The surface this nanobody covers, on a four helix bundle protein from Niastella vici, is mostly loop. The two ends of the target chain come together there with a stretch from its middle, presenting aromatic and aliphatic side chains, several positive charges and some exposed backbone.

Target sequence: MSINTFLDLEVYQLAHKFAMKIFEITHRFPPEEKYSLTDQIRRSSRSIAVNTAEGWGKRLYVGNFKRHLVDGMGSLEESKSWLLFAKDCNYIAIDIYNQLFAEAEVLGSKLRRLYDNWKDFNT

Starting nanobody: EVQLVESGGGLVQAGESLRLSCAASGSTFGIQQMGWYRQPPGKQREGVAAINVDGITLYAESVKGRFAISKANAKNTVYLQMNSLRPEDTAVYYCKVYRNDNPYWGQGTQVTVSS

Computed backbone of the complex, before any changes:
Amino acid sequence: MSINTFLDLEVYQLAHKFAMKIFEITHRFPPEEKYSLTDQIRRSSRSIAVNTAEGWGKRLYVGNFKRHLVDGMGSLEESKSWLLFAKDCNYIAIDIYNQLFAEAEVLGSKLRRLYDNWKDFNT
Amino acid sequence: EVQLVESGGGLVQAGESLRLSCAASGSTFGIQQMGWYRQPPGKQREGVAAINVDGITLYAESVKGRFAISKANAKNTVYLQMNSLRPEDTAVYYCKVYRNDNPYWGQGTQVTVSS
């Protein structure tokens, strides 16, 4: 099977789904978080998917693709930190936190695998 | 060691098709990426297409839409379907495999496209 567009990438699909779950749960966050925690976690979670799409566009150049994958991994860890704050502030229930954290761990492992297995094409 | 055997080259007319095969044998565990490179007469070797262990493909811009790479995992074989061939596709085509971060090359097969 061939993957022809970033929409076919499993890591993109998982990252997009993760960001959409973050979007949905943050609707109920307090208004005082609108330009703080809510804004920050929405930005960081969306950045995971956006970085995989940008990297895909540059994938012929292994250094450029891997750089975007690293940026996506960084945004994933940032999102996990914001999730922890959301749990500790009682904005989300523990079971929702555990669910999203587990999804983030799966996404992280798949991003790392893609990074590790991407080999040079132009040499 | 991995041994690579290319086949399927030959002489064809512009607009025709060829299918290249590359079979990997020997120590094939740990293959990460398989691909095709070509060296046109008097030019440097250039990447044509590659496919990794997850099925992600790469194509040089000059061959997109005309060439298709695929693999048969059970046979450790990679194929290059070359359609709508042009005289500028004339080159020696080499199979390349990355295994455990090391590259391996085949001996090459000649493709000649006459107008």
């Amino acid at each position: 099977m061939s993957i022809n567009t970033f929409l076919d990438l499993e890591v993109y699909q998982l990252a997009h789904k993760f960001a959409m779950k973050i979007f949905e749960i943050t609707h109920r966050f307090p208004p005082e978080e609108k330009y703080s925690l809510t804004d920050q976690i929405r930005r960081s979670s969306r950045s995971i998917a956006v970085n995989t799409a940008e990297g895909w566009g540059k994938r012929l150049y292994v250094g450029n693709f891997k750089r975007h994958l690293v940026d996506g991994m960084g945004s994933l860890e940032e999102s996990k930190s914001w999730l922890l704050f959301a749990k500790d502030c009682n904005y989300i229930a523990i079971d929702i936190y555990n669910q999203l954290f587990a999804e983030a761990e799966v996404l992280g492992s798949k991003l790392r695998r893609l990074y590790d297995n991407w080999k040079d094409f132009n040499t | 060691e991995v041994q690579l055997v290319e086949s399927g080259g030959g002489l064809v007319q512009a607009g025709e098709s060829l299918r290249l095969s590359c079979a990997a044998s020997g120590s094939t565990f740990g293959i990460q990426q398989m691909g095709w490179y070509r060296q046109p007469p008097g030019k440097q070797r250039e990447g044509v297409a590659a496919i990794n262990v997850d099925g992600i493909t790469l194509y040089a811009e000059s061959v997109k839409g005309r060439f298709a790479i695929s693999k048969a995992n059970a046979k450790n074989t990679v194929y290059l379907q070359m359609n709508s061939l042009r005289p500028e596709d004339t080159a020696v085509y080499y199979c390349k495999v990355y295994r455990n971060d090391n590259p391996y090359w085949g001996q090459g097969t000649q493709v000649t496209v006459s107008s």

Every structure and outcome here is a model's prediction, and none has been checked in the lab. Residues are numbered sequentially along each chain, without an antibody numbering scheme. Each mutant is built on the baseline, the best design so far, and compared with it.

## Gly55Ala

Gly55, in the binder's CDR2 loop, makes a backbone-to-backbone hydrogen bond with target Ile3. Adding a methyl group makes no real difference to the prediction, so the starting design remains the baseline. Ala55 only grazes target Met1, Ser2 and Ile3, and the hydrogen bond is gone, which suggests that little depends on that bond in this design.

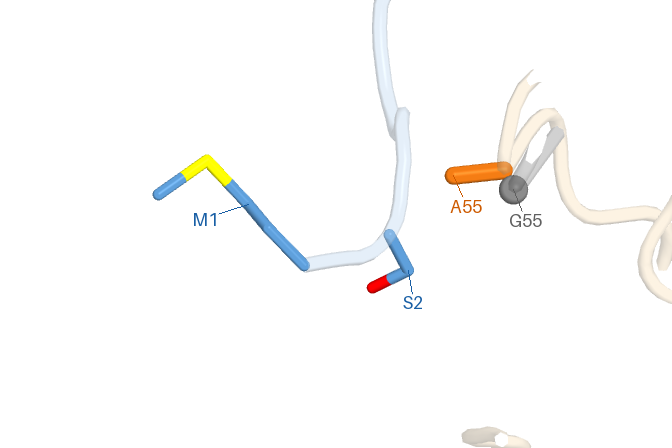
Gly55Ala, with the old side chain in gray, the new one in orange, and target Met1 and Ser2 in blue. Throughout, dashed lines are the polar contacts of just the one model drawn; the text goes by what most predictions agree on, which may be fewer bonds.

## Thr57Ile

Thr57, also in CDR2, lightly brushes target Ser2, Ile3, Asn4 and Arg59. Isoleucine keeps its branched shape but drops the hydroxyl. The result is neutral, and the change is set aside. Ile57 finds no lasting contact, while binder Tyr37 picks up a hydrogen bond to the backbone of target Asp120, with no evident net benefit.

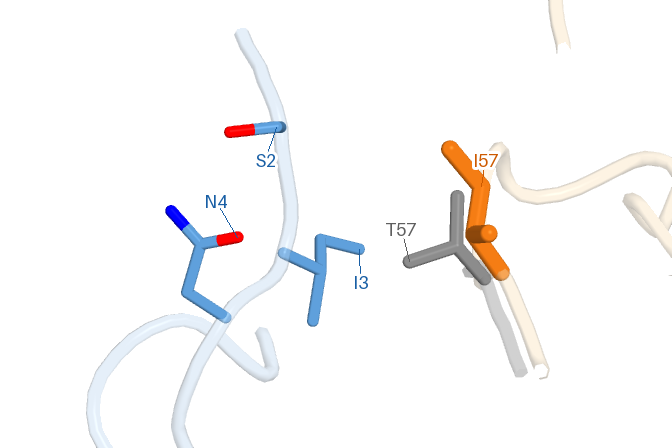
Thr57Ile beside target Ser2, Ile3 and Asn4.

## Asp54Glu + Thr57Ile

This mutant pairs the same change at the loosely engaged Thr57 with a longer acid at CDR2's Asp54, which forms a salt bridge with target Arg113. It comes out level with the baseline, and neither change is kept.

Glu54 holds the salt bridge, lies against Arg113 and hydrogen bonds to target Asn117. Ile57 meets target Ser2, and binder Gln33 bonds to the backbone of target Asp120. Extra contacts do not necessarily add up to a better design.

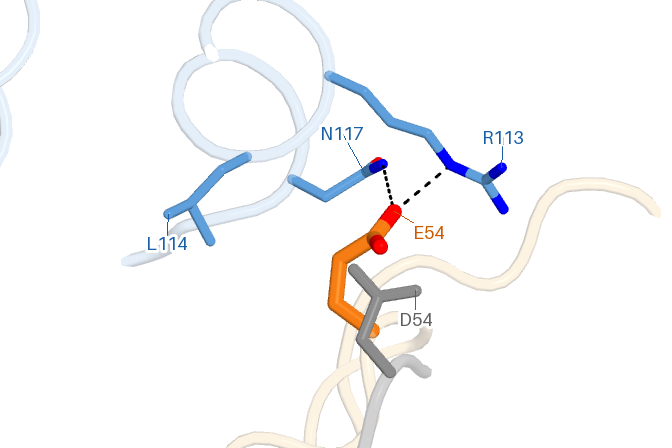
Asp54Glu with target Arg113, Leu114 and Asn117.

## Tyr98Lys

In the binder's CDR3, Tyr98 rests against target Lys119. Swapping the ring for a flexible, positively charged chain brings a predicted gain, and Lys98 joins the baseline.

Lys98 still lies along Lys119, despite their like charges, and also reaches target Thr123, touching it and hydrogen bonding to its backbone. Binder Gln33 trades its packing against Lys119 for a bond to that residue's backbone. Over in CDR2, Ile51 now meets target Ser2, and Thr57 pairs its backbone with that of target Ile3. The gain may owe as much to this wider settling as to the lysine itself.

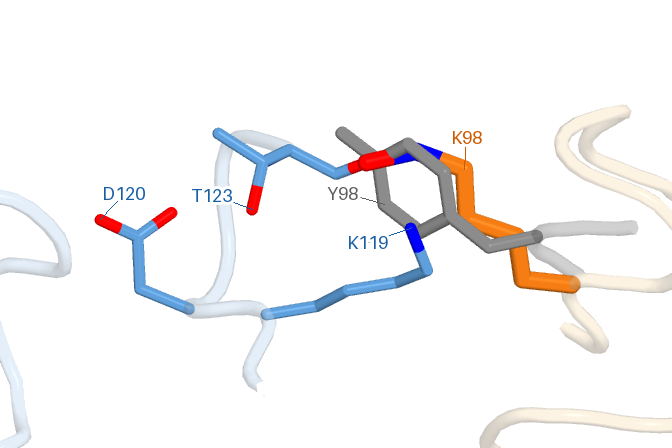
Tyr98Lys near target Lys119, Asp120 and Thr123.

## Asp54Glu + Tyr59Phe

Both changes fall in CDR2, where Asp54 pairs with target Arg113 and Tyr59 hydrogen bonds to target Asn4. Together they give a predicted gain, and both are carried forward.

Glu54 keeps the salt bridge. Phe59, lacking the hydroxyl, loses the hydrogen bond and only skims target Asn4, Leu60 and Phe121. The longer acid might reach the arginine more comfortably, but the contacts offer no clear explanation, and this mutant cannot separate the two changes.

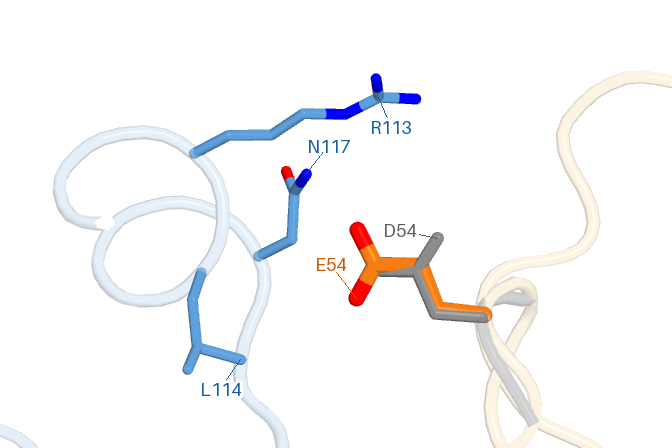
Asp54Glu facing target Arg113, with Leu114 and Asn117 alongside.

## Asp101Glu

Asp101 in CDR3 forms a salt bridge with target Lys119. Lengthening it by one carbon leaves the prediction essentially unchanged, so the baseline keeps aspartate. Glu101 makes the same bridge, probably because a flexible lysine can accommodate either reach.

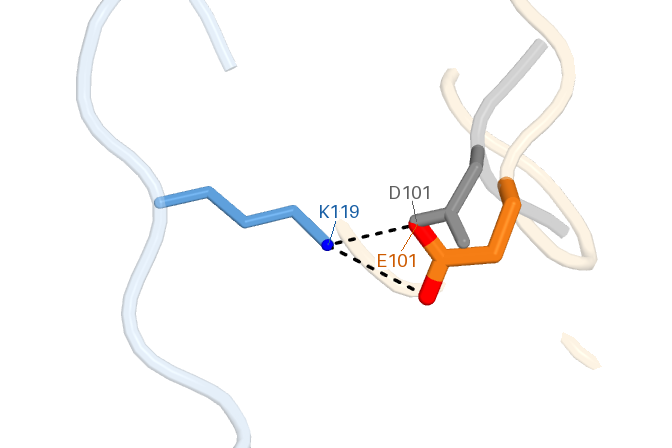
Asp101Glu and target Lys119.

## Glu54Arg + Phe59Leu

Here the binder's Glu54, partner to target Arg113, reverses its charge, while Phe59, at the fringe of target Asn4, Leu60 and Phe121, gives up its ring. The predicted loss is large, and the baseline stands.

The model can no longer place the nanobody with confidence, so there are no new contacts to read. Replacing a salt bridge with repulsion between arginines is a likely cause, although the leucine may contribute.

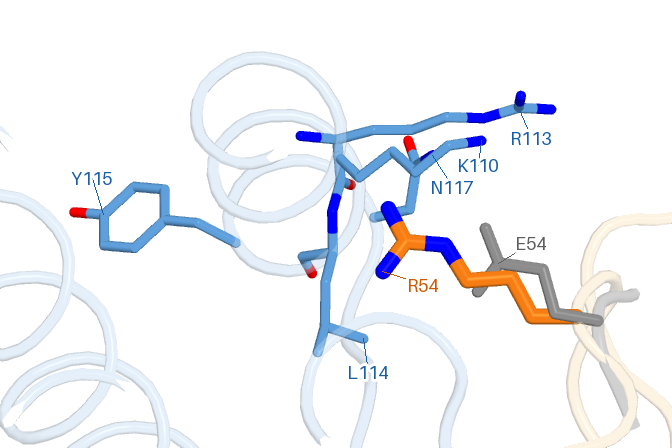
Glu54Arg, with the mutant laid onto the baseline's pose, near target Lys110, Arg113, Leu114 and Asn117.

## Thr57Ser

In the current baseline, binder Thr57 is closely engaged. It sits against target Ser2 and hydrogen bonds to the backbone of Ile3, to Asn4 and, through its own backbone, to Arg59. Serine removes just a methyl group, yet the result is a large predicted loss, and threonine stays.

Ser57 retains all the hydrogen bonds and loses only the packing against Ser2. The methyl may both fill that space and hold the hydroxyl in a useful orientation. The earlier tolerance of isoleucine came in a design where this position hardly met the target.

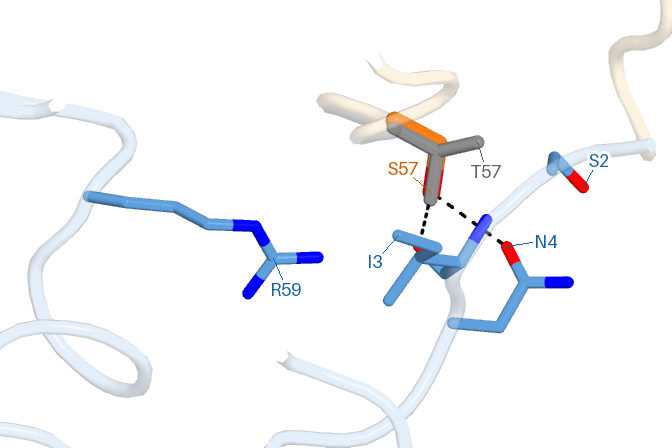
Thr57Ser among target Ser2, Ile3, Asn4 and Arg59.

## Ile56Met

Ile56 of CDR2 sits in a hydrophobic patch made by target Ile3, Leu9, Trp56 and Trp118. With methionine there is a predicted gain, and this mutant becomes the baseline.

Met56 lets go of Ile3, keeps Leu9 and both tryptophans, and reaches target Leu114. Its longer, unbranched chain probably extends further toward the helices, and its polarizable sulfur is generally a good neighbor for aromatic rings.

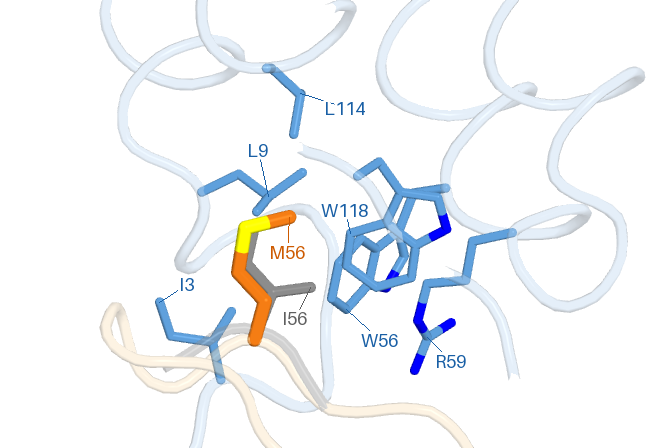
Ile56Met with target Ile3, Leu9, Trp56, Leu114 and Trp118.

## Leu58Phe

Leu58, further along CDR2, is surrounded by target Arg59, Leu60, Trp118, Asp120 and Phe121. Putting phenylalanine there causes a large predicted loss, and the change is dropped. No reliable binding arrangement emerges. The ring is still hydrophobic, but it is plausibly too bulky and rigid for a space that leucine already fills.

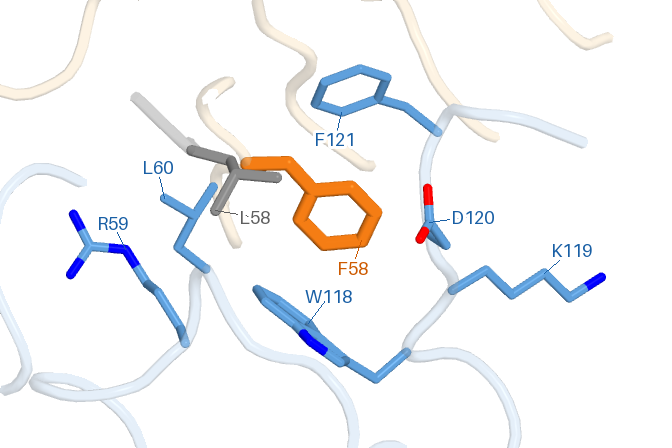
Leu58Phe amid target Arg59, Leu60, Trp118, Asp120 and Phe121.

## Thr57Arg + Leu58Ile

Arginine replaces binder Thr57, which lies along target Ser2 to Asn4, and isoleucine replaces Leu58, which nestles among target Leu60, Trp118 and Phe121. A large predicted loss follows, leaving the baseline as it is.

The nanobody's position becomes uncertain. Arginine could disrupt threonine's close hydrogen bonding, and isoleucine could fit poorly next door, but the blame cannot be divided from this pair alone.

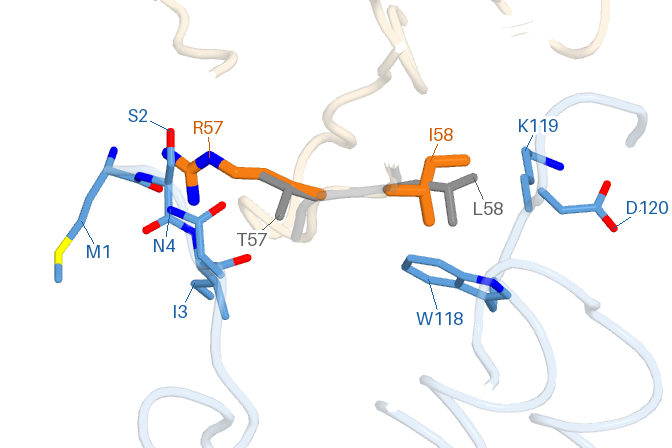
Thr57Arg + Leu58Ile, laid onto the baseline's pose, with target Met1 to Asn4 and Trp118 to Asp120.

## Phe59Tyr

Binder Phe59 has only glancing contact with target Asn4, Leu60 and Phe121. Restoring the original tyrosine yields neither a predicted gain nor a loss, and phenylalanine remains.

Tyr59 is just as loosely engaged, and its former hydrogen bond to Asn4 does not return. This hints that Glu54 mattered more in the earlier paired gain, though that change has not been tried alone and was neutral alongside Ile57.

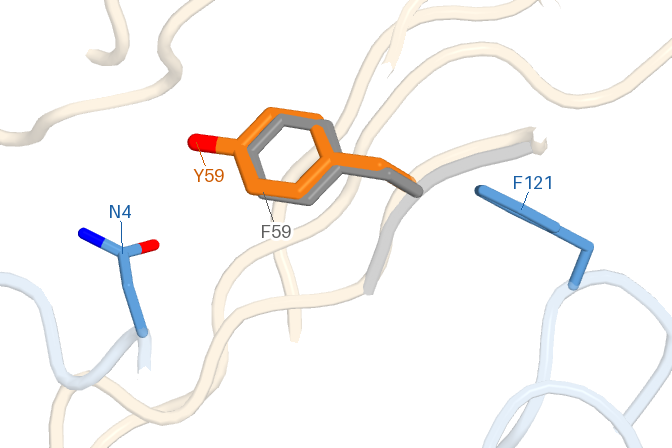
Phe59Tyr near target Asn4 and Phe121.

## Lys98Tyr

Binder Lys98 lies against target Lys119 and bonds to the backbone of Thr123. Going back to tyrosine ends in a predicted tie, so the baseline retains lysine.

Tyr98 rests on Lys119, with neither the Thr123 bond nor the like-charge pairing. Binder Gln32 gains a hydrogen bond to the backbone of target Asp116 and contact with Asn117, while Gln33 meets target Trp118. In exchange, Met56 loses target Leu114 and Leu58 loses target Asp120. These shifts seem to cancel, suggesting that lysine's earlier advantage depends on the rest of the design.

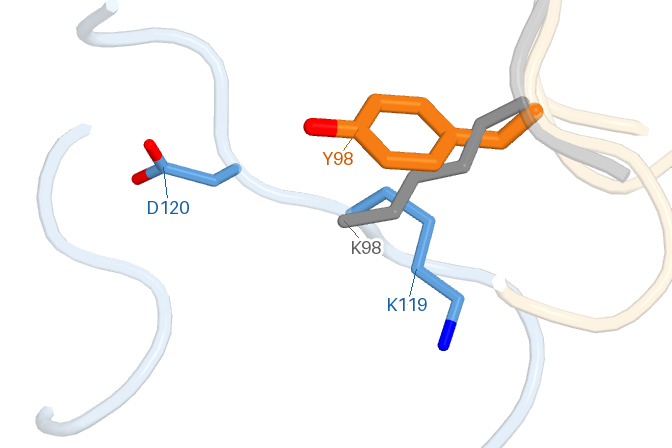
Lys98Tyr by target Lys119 and Asp120, with the old binder laid onto the new pose.

## Leu58Ile

This time isoleucine is the only change, replacing the binder leucine that contacts target Arg59, Leu60, Trp118, Asp120 and Phe121. The mutant shows a large predicted loss and is discarded.

The model finds no convincing placement for it. Since the two side chains are isomers, shape is the likely issue: isoleucine branches closer to the backbone. This change would be enough to account for the loss with Thr57Arg + Leu58Ile, leaving arginine's own effect unknown.

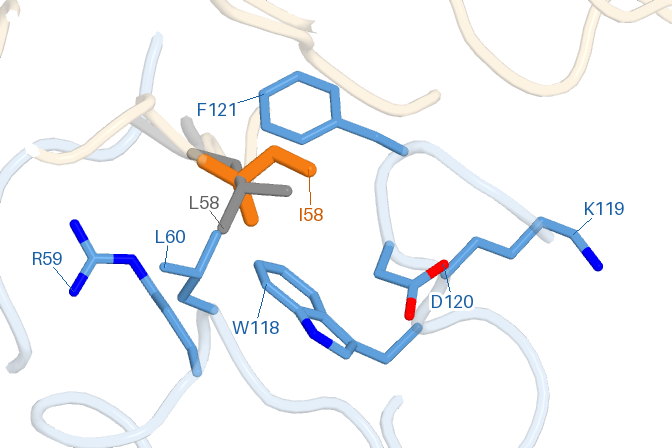
Leu58Ile with target Arg59, Leu60, Trp118, Asp120 and Phe121.

## Thr57Gln + Leu58Thr

Binder Thr57, hydrogen bonded to target Ile3, Asn4 and Arg59, becomes a longer amide. Leu58, set against target Leu60, Trp118 and Phe121, becomes smaller and more polar. The pair produces a large predicted loss, and neither is adopted.

Again the complex is too uncertain to interpret. Threonine at 58 shares isoleucine's early branch and probably underfills the space, while glutamine may be too long to reproduce the bonds at 57.

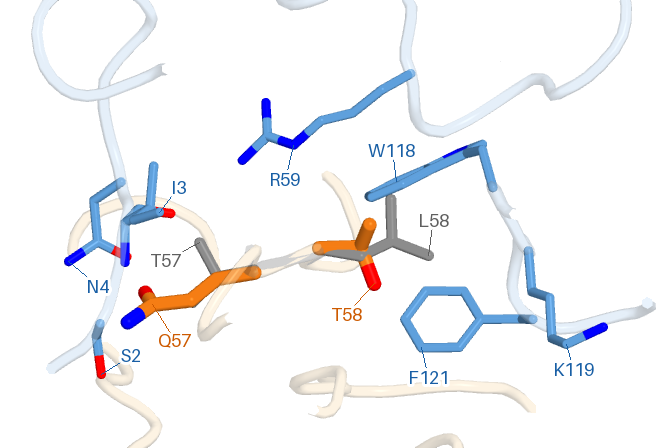
Thr57Gln + Leu58Thr, laid onto the baseline's pose, near target Ile3, Asn4, Arg59, Trp118 and Phe121.

## Ala50Gly

Ala50, at the start of CDR2, makes only faint contact with target Phe121. Removing its methyl group leads to a large predicted loss, so alanine stays.

The nanobody has no well-defined position on the target, which so slight a contact does not readily explain. Glycine may loosen the strand leading into CDR2, unsettling the residues that do the close packing.

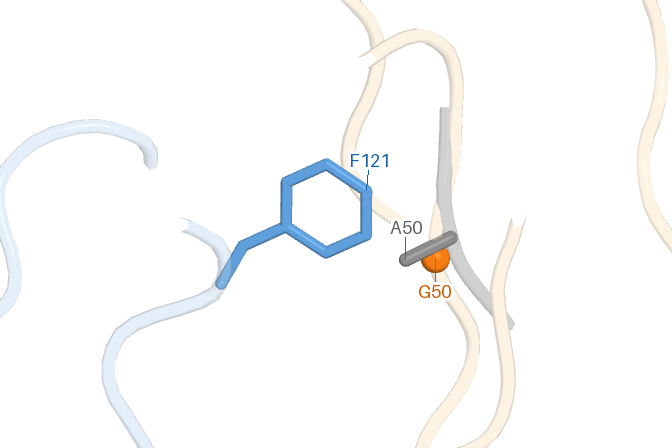
Ala50Gly beside target Phe121.

## The final design

The best design is Asp54Glu + Ile56Met + Tyr59Phe + Tyr98Lys. It represents a large predicted gain over the start, and its interface is modelled with confidence.

Final sequence: EVQLVESGGGLVQAGESLRLSCAASGSTFGIQQMGWYRQPPGKQREGVAAINVEGMTLFAESVKGRFAISKANAKNTVYLQMNSLRPEDTAVYYCKVKRNDNPYWGQGTQVTVSS

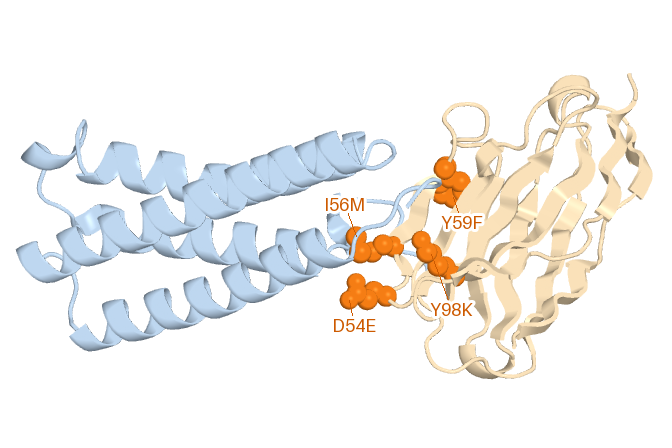
The whole final complex, with the target in pale blue, the binder in pale orange and the side chains that differ from the start as orange spheres.

## What this target wants

The predictions favor an interface centered on binder positions 56 to 58. At 56, they prefer a long, flexible hydrophobic side chain, with methionine reaching among target Leu9, Trp56, Leu114 and Trp118. At 57, threonine combines packing and hydrogen bonding along the target's N-terminal segment. At 58, leucine suits the space by target Leu60, Trp118 and Phe121 far better than phenylalanine or isoleucine. Framework Tyr37, never varied, also contacts Phe121.

Around this center, the favored designs set acids against the target's positive charges: glutamate at 54 for Arg113, and either acid at 101 for Lys119. There is more freedom at 59, which takes phenylalanine or tyrosine, and at 98, where lysine and tyrosine fare alike in the final context.

The predictions argue against reshaping Leu58, trimming an engaged Thr57 to serine or reducing Ala50 to glycine. A positive charge at 54 is probably best avoided too, although it appears only in a double mutant.